The binder covered a helical face of its target, lined with arginines, threonines and serines, along with a neighbouring glycine-rich turn and its nonpolar side chains. The target was the SAM-dependent MTase TRM10-type domain of tRNA (guanine(9)-N1)-methyltransferase from Eremothecium gossypii, and the binder was a 65-residue minibinder with three helices.

Target sequence: TPRVNVNQKDSGIKVIIDCAFDELMNEKEIVSLSTQITRAYSANKRENHFADVKVTSFNKRLKERFDCGLKGANYDAWKHFEFTDESALPTTNAVYLTADTDETLETLEPGTTYIVGGIVDKNRHKALCYNKAKELGIPTRRLPIGEYIKLCGRKVLTTTHVIQIMLRYFDNHDWKEAFESVLPARKLAE

Starting binder: DAIEELREFLGDMAEIMLEAGELNLESFEKIFNDNIPDFNGDGVSEEEMEEVFRETFNKYKAIRQ

This is the structural model for those sequences.
Amino acid sequence: TPRVNVNQKDSGIKVIIDCAFDELMNEKEIVSLSTQITRAYSANKRENHFADVKVTSFNKRLKERFDCGLKGANYDAWKHFEFTDESALPTTNAVYLTADTDETLETLEPGTTYIVGGIVDKNRHKALCYNKAKELGIPTRRLPIGEYIKLCGRKVLTTTHVIQIMLRYFDNHDWKEAFESVLPARKLAE
Amino acid sequence: DAIEELREFLGDMAEIMLEAGELNLESFEKIFNDNIPDFNGDGVSEEEMEEVFRETFNKYKAIRQ
């Protein structure tokens, strides 16, 4: 079955993967992040809806990984998926997604930019993205996972899963179905 | 479940590399080897991983050829 969906609709949202945390990760975590970003692109071309995705602060070891170890993926040609070394984040019409806030995200709104922290750290840096968003004056929200399902094990979602859940939401505007259809069965079992 | 996650991962990577015209055994092995520790930690044996690797490579290479 083709893994490219030629009938995709534009979700109308923008997603920024904020990769300004390179120095907080070891080599294995950089490789893992690069894989998560690559798989987010795969989701963005396969789902029924796509977002306009931008990877910011794309420099240092993450860029080296894409230029050398993942050269075969040809990221410069990825549609609806941009890379920039610029670190600036929007402060208007933007929401920084983080689990470290008590304010939940009720809907995804076309015209809004959703920022996801590009870091793999096994939760060693508590409230990192929340604190960055507060310092920059960017509103924070969390995905409403606990309102609809109970996660087993570690409650940290991968960058891939976050983006795929957001895209899946547009199929019927149903968070429960988005979470259940994207997360692996071992995360959903009691 | 971990085997299915591996199959999905390798399928994603193979498709992207095929799209770019860069899918060959050497390049696909490098991607596979860089990510072995993550899946071995989830309980997938090296033998199972090798089997899924070869199945996936052959599947996507056949599409081109």
């Amino acid at each position: 079955t083709p893994r490219v969906n030629v009938n995709q609709k534009d979700s109308g949202i923008k997603v920024i993967i904020d990769c300004a945390f390179d120095e907080l990760m070891n080599e294995k975590e950089i490789v893992s992040l690069s894989t998560q970003i690559t798989r987010a692109y795969s989701a963005n071309k396969r789902e029924n809806h796509f977002a306009d995705v931008k990877v910011t602060s794309f420099n240092k070891r993450l860029k080296e990984r894409f230029d050398c170890g993942l050269k075969g993926a040809n990221y410069d040609a990825w549609k609806h998926f941009e890379f920039t070394d610029e670190s600036a984040l929007p402060t208007t019409n933007a929401v920084y997604l983080t689990a470290d806030t008590d304010e939940t995200l009720e809907t995804l709104e076309p015209g809004t930019t959703y920022i996801v922290g590009g870091i793999v750290d096994k939760n060693r840096h508590k409230a990192l993205c929340y604190n960055k968003a507060k310092e920059l004056g960017i509103p924070t929200r969390r995905l409403p996972i606990g309102e609809y399902i109970k996660l087993c094990g570690r409650k940290v979602l991968t960058t891939t899963h976050v983006i795929q859940i957001m895209l899946r939401y547009f199929d019927n505007h149903d968070w429960k179905e988005a979470f259940e259809s994207v997360l692996p069965a071992r995360k959903l079992a009691e | 479940d971990a085997i299915e996650e591996l199959r999905e991962f390798l399928g994603d990577m193979a498709e992207i590399m095929l799209e770019a015209g860069e899918l060959n055994l050497e390049s696909f092995e490098k991607i596979f080897n860089d990510n072995i520790p993550d899946f071995n930690g989830d309980g997938v044996s090296e033998e199972e991983m090798e089997e899924v690797f070869r199945e996936t490579f052959n599947k996507y290479k056949a599409i081109r050829q």

The structures and binding effects described here are plausible, but all were computed and none measured. Each step was made on the best design so far, the parent.

The first step, I16L with E19L, presumably made the binder far inferior to the parent. On binder helix 1, Ile16 had nestled among the target's Tyr41, Ala73 and Trp78, while Glu19 hydrogen-bonded to that same tyrosine. The variant could not be placed reliably and was dropped. Leucine branches differently from isoleucine and cannot replace a carboxylate's hydrogen bond, so either edit could have been responsible.

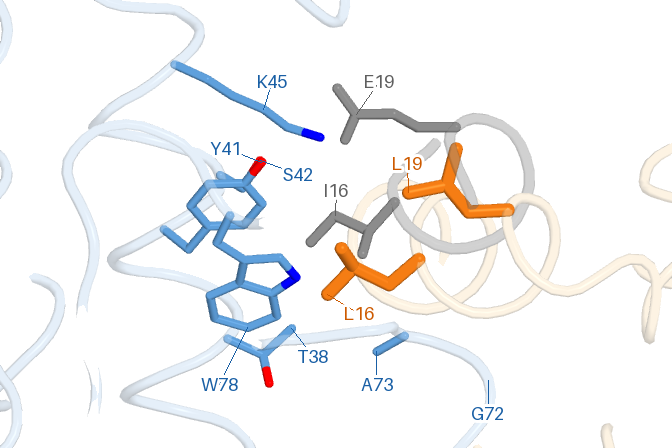
I16L and E19L near target Tyr41, Ala73 and Trp78, with old side chains gray, new ones orange and target residues blue. Only one of the repeated predictions is pictured each time, with dashes for its possible hydrogen bonds; a bond that most other predictions lack is treated as absent in the text.

For E22H with K30R, the predicted outcome was essentially unchanged affinity. In a binder loop, histidine lay against target Gly72 as glutamate had, while on helix 2 arginine only grazed target Gly69, where lysine had rested. Binder Ile16 picked up target Ser42, and binder Glu8 lost its salt bridge to target Arg39. The parent stayed.

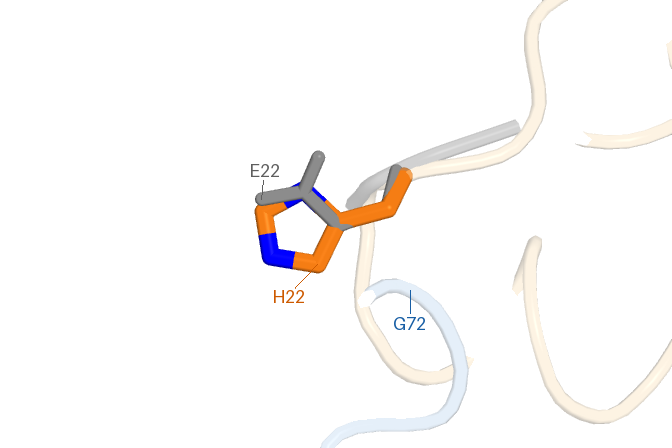
E22H beside target Gly72.

With I16R installed, the design was expected to be a far poorer binder, and it was set aside. No dependable bound arrangement emerged. The target's Tyr41, Ala73 and Trp78 had given isoleucine a largely nonpolar seat, which probably could not accommodate a long, charged side chain.

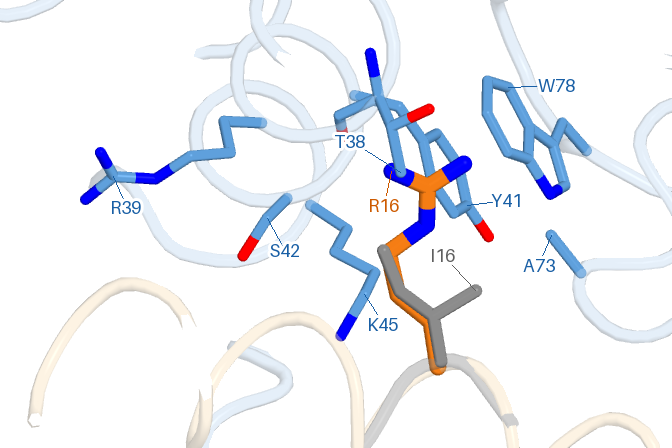
I16R, laid onto the parent's pose, near target Tyr41, Ala73 and Trp78.

Applied to helix 1, E8L was predicted to be neutral for binding and was not kept. The salt bridge to target Arg39 gave way to a glancing contact. The binder shifted, bringing its Asp12, Met13 and Ile16 against target Arg39, Thr35 and Ser42 respectively, and drawing its Ile31 off target Leu70. The Glu8 bridge thus looked dispensable.

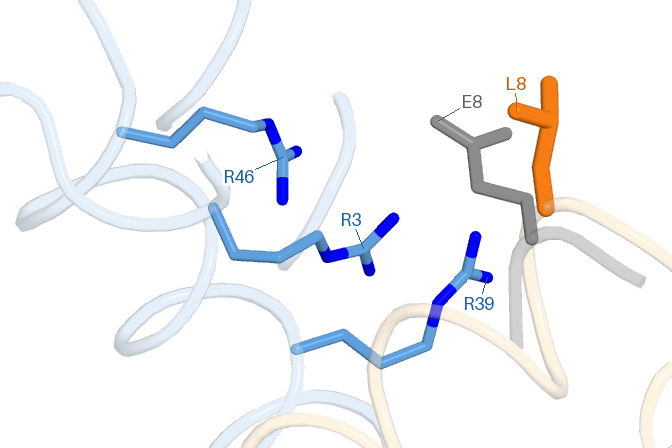
E8L with target Arg3, Arg39 and Arg46.

Judged against the parent, the variant with G11T and M17F had a modelled hold neither firmer nor looser. On helix 1, threonine brushed target Arg3, where glycine had made no lasting contact, and phenylalanine extended methionine's contact with target Gly72 to Ala73. The binder shifted, gaining contacts with target Thr1, Arg39 and Ser42 but losing its Glu8 salt bridge and its Ile31 contact with target Leu70. Neither edit was retained.

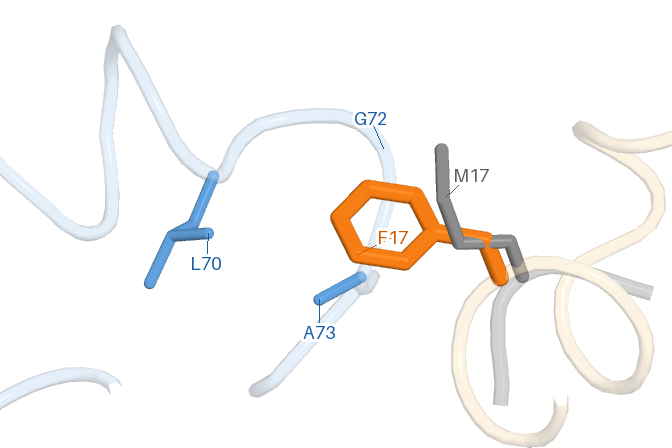
M17F near target Leu70, Gly72 and Ala73.

The computed consequence of D12P was greatly weakened binding. Binder Asp12 had formed salt bridges with target Arg39 and Arg46 and a hydrogen bond with target Ser42, whereas the variant found no convincing position and was discarded. Proline removes the charge and may also have distorted helix 1, and these effects could not be separated.

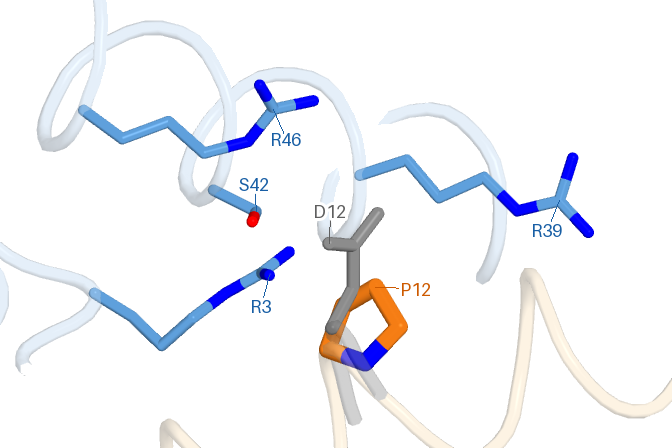
D12P among target Arg39, Ser42 and Arg46.

Together, D38Y and Y60H presumably made the binder superior to the parent. On helix 2, Asp38 had only skimmed target Ser32, but tyrosine lay across target Glu27, Lys28 and Val31. On helix 3, histidine gave up Tyr60's hydrogen bond and packing with target Arg3. Binder Phe9 and Asn35 gained contacts at target Leu70 and Gly69, while binder Met13 left target Thr38. The new ring's broad contact was the likelier cause, though neither edit was tested alone. Both were carried forward.

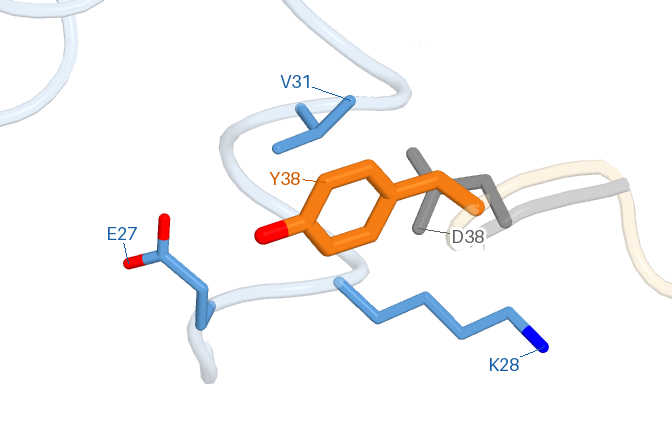
D38Y near target Glu27, Lys28 and Val31, with the old binder laid onto the new pose.

For N35Y, the prediction was a gain of affinity. In the parent, this helix 2 asparagine hydrogen-bonded to target Arg65 and the backbone of target Gly69. Tyrosine instead fitted against the target's Val31, Thr35, Arg65 and Leu70 and hydrogen-bonded to the target's Ser34. A large ring with a polar tip seemed to suit this partly nonpolar patch, and the variant became the parent.

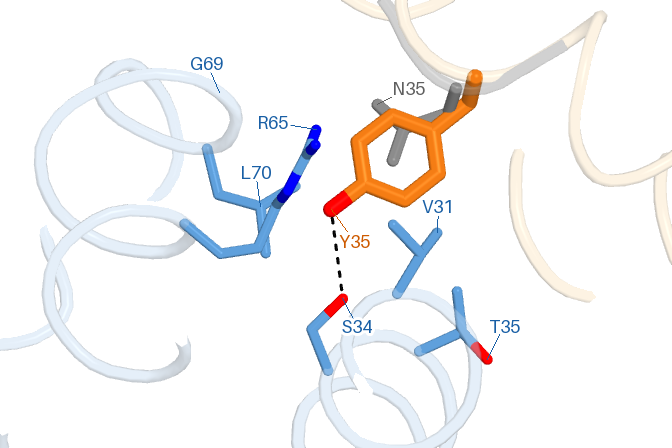
N35Y among target Val31, Ser34, Thr35, Arg65 and Leu70.

With E8I, F9W and F39I installed, the design was expected to be an equivalent binder. Ile8 lost the salt bridge to target Arg39, Trp9 added target Leu70 to phenylalanine's contacts with target Thr35 and Thr38, and Ile39 no longer reached target Thr35. Binder Tyr35 lost its hydrogen bond and some packing, while binder Tyr38 gained a hydrogen bond to target Glu27. Gains and losses may have cancelled, and the parent stood.

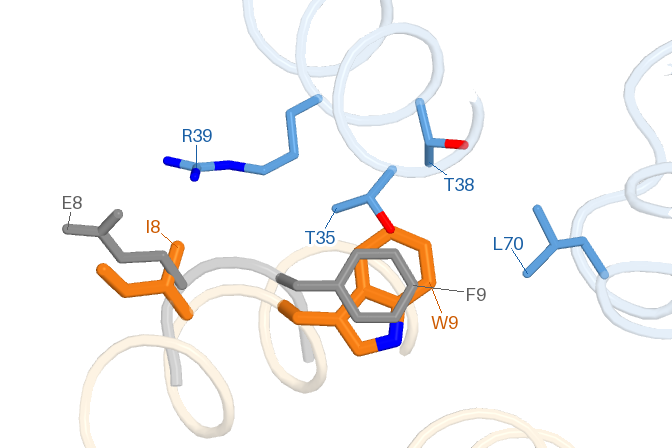
F9W and E8I with target Thr35, Thr38, Arg39 and Leu70.

M13I was predicted to be neutral for binding. On helix 1, methionine had touched target Leu70 and Ala73; isoleucine kept the leucine and traded the alanine for target Thr38. Binder Ile31 slipped off target Leu70, and binder Tyr38 hydrogen-bonded to target Glu27. One aliphatic side chain apparently served as well as the other, and methionine stayed.

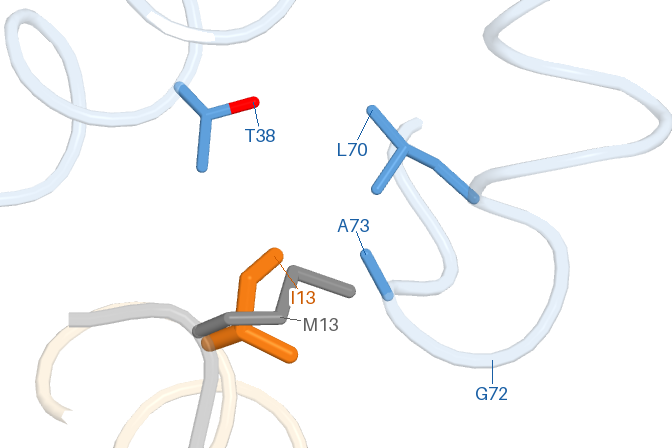
M13I near target Thr38, Leu70 and Ala73.

Against the parent, the variant combining E15N, I16S and F39N had a far looser predicted hold. Binder Glu15 had paired with target Lys45, Ile16 had occupied its aromatic seat, and Phe39 had leaned on target Thr35. With small polar residues at these positions, no trustworthy complex appeared, and the edits were dropped. The blame could not be divided, but the result fitted the other replacements of Ile16.

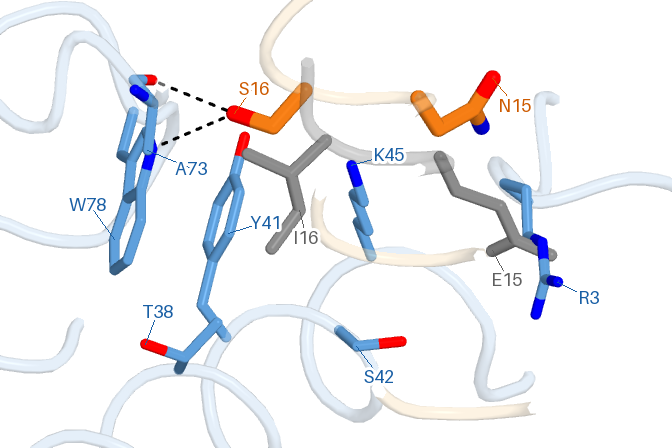
I16S and E15N near target Tyr41, Lys45, Ala73 and Trp78.

The modelled consequence of D34S was strengthened binding. On helix 2, aspartate had formed a salt bridge with target Arg65. Serine hydrogen-bonded to that arginine through both backbone and side chain, and settled against target Gly69 with a hydrogen bond to its backbone. Binder Met13 regained target Thr38, although it and binder Tyr35 left target Leu70, and the tyrosine lost its hydrogen bond. A small hydroxyl probably fitted this turn more closely than a carboxylate could. The edit was kept.

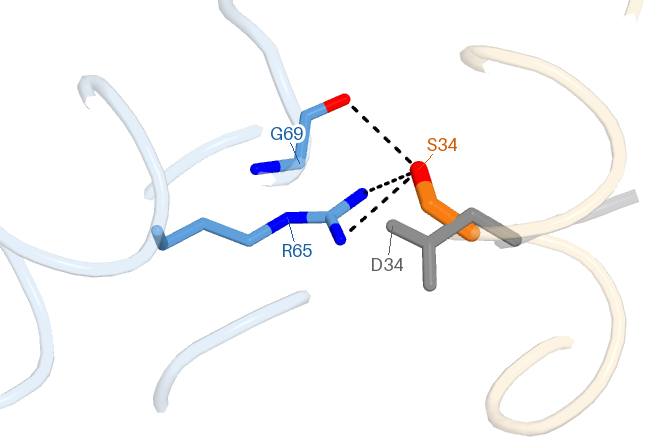
D34S beside target Arg65 and Gly69.

In combination, K30Y, D42E and E50Q presumably gave a binder superior to the parent. None of the old side chains had a persistent contact in that parent. On helix 2, Tyr30 now hydrogen-bonded to the backbone of target Cys68 and lay along target Lys71, while Glu42, a methylene longer than aspartate, reached target Lys28 for a salt bridge. Gln50 on helix 3 stayed out of contact. Binder Tyr35 recovered its hydrogen bond, though binder Ile16 and Tyr38 lost touch with target Ala73 and Glu27 respectively. Either helix 2 edit might have explained the gain, and all three went forward.

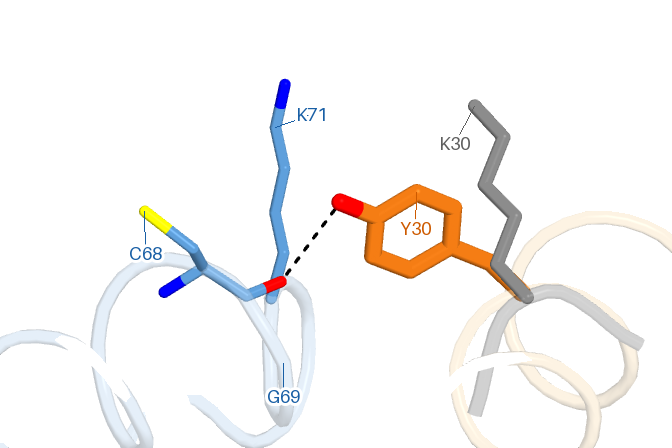
K30Y with target Cys68, Gly69 and Lys71.

For G41S, the predicted outcome was no real change in affinity. Serine, like glycine, only brushed target Lys28 from helix 2, so its hydroxyl apparently added nothing. Glycine was retained.

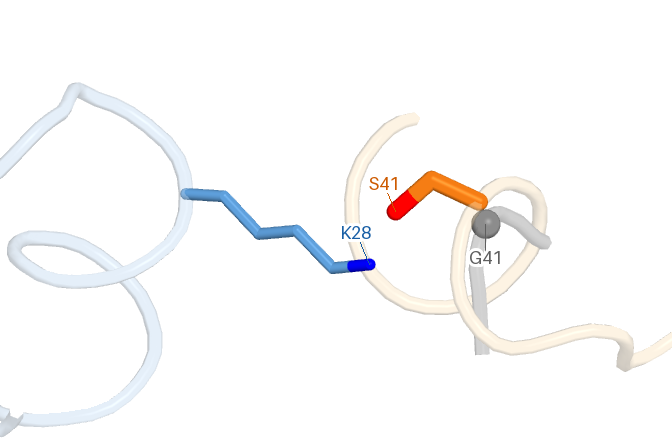
G41S near target Lys28.

With K59E in place, the design was expected to bind about as well as the parent, which was kept. Neither side chain engaged the target steadily from helix 3, which probably explained the indifference to a reversed charge.

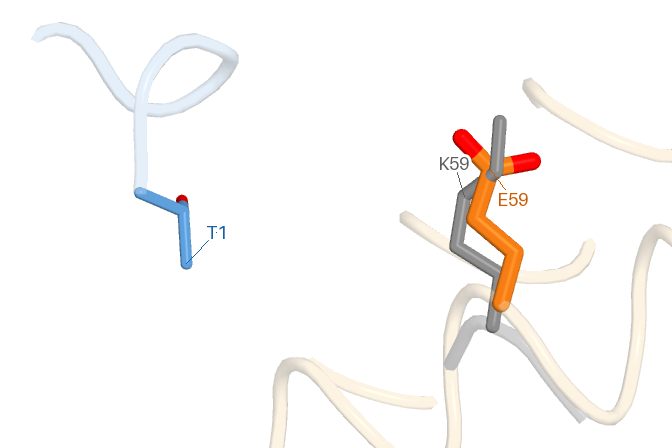
K59E with target Thr1.

M13H was predicted to be severely detrimental to binding and was rejected. Histidine kept methionine's contacts with target Thr38 and Leu70 but lost Ala73. Elsewhere, binder Phe9 and Asp12 lost their packing and salt bridge, respectively, with target Arg39, and binder Ser34 lost a hydrogen bond to target Arg65. Isoleucine had given up Ala73 harmlessly in an earlier parent, so the likelier problem was a rigid, polar ring in a nonpolar spot, unsettling the contacts around it.

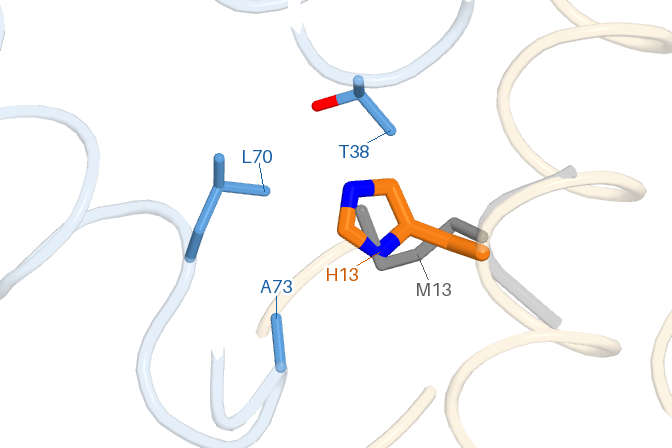
M13H among target Thr38, Leu70 and Ala73.

The best design overall carried K30Y, D34S, N35Y, D38Y, D42E, E50Q and Y60H. It was predicted to bind far better than the starting binder, with a confidently modelled interface.

Final binder: DAIEELREFLGDMAEIMLEAGELNLESFEYIFNSYIPYFNGEGVSEEEMQEVFRETFNKHKAIRQ

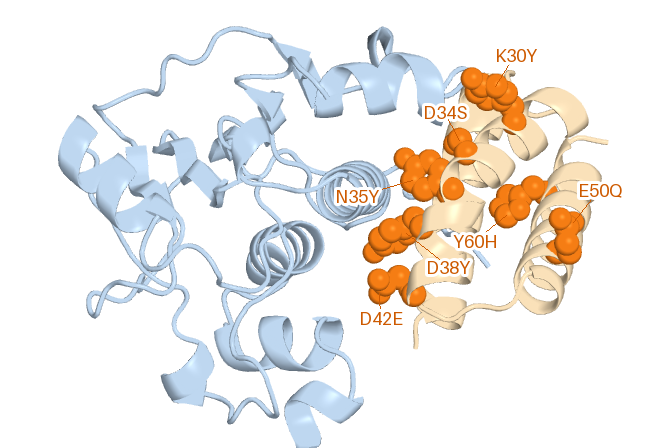
The whole final complex, with the target pale blue, the binder pale orange and side chains that differ from the start as orange spheres.

The predictions favored an interface shared between the binder's first two helices. On helix 1, they favored Asp12 facing target Arg39 and Arg46, an aliphatic residue at 13 against target Thr38 and Leu70, and Ile16 against target Tyr41 and Trp78. An aromatic residue at binder position 9 and glutamates at 15 and 19, paired with target Lys45, completed that face, though none was tested alone.

On helix 2, the clearest preferences were serine at 34 beside target Arg65 and Gly69, and tyrosine at 35 between target Val31 and Leu70. Binder Tyr30, Tyr38 and Glu42 extended the interface toward target Lys71 and Lys28, but were supported only as parts of combined edits. The edits tried at binder positions 8, 41 and 59 mattered little. The predictions argued against proline at 12 and histidine at 13, and against replacing Ile16, since every variant lacking it fared far worse.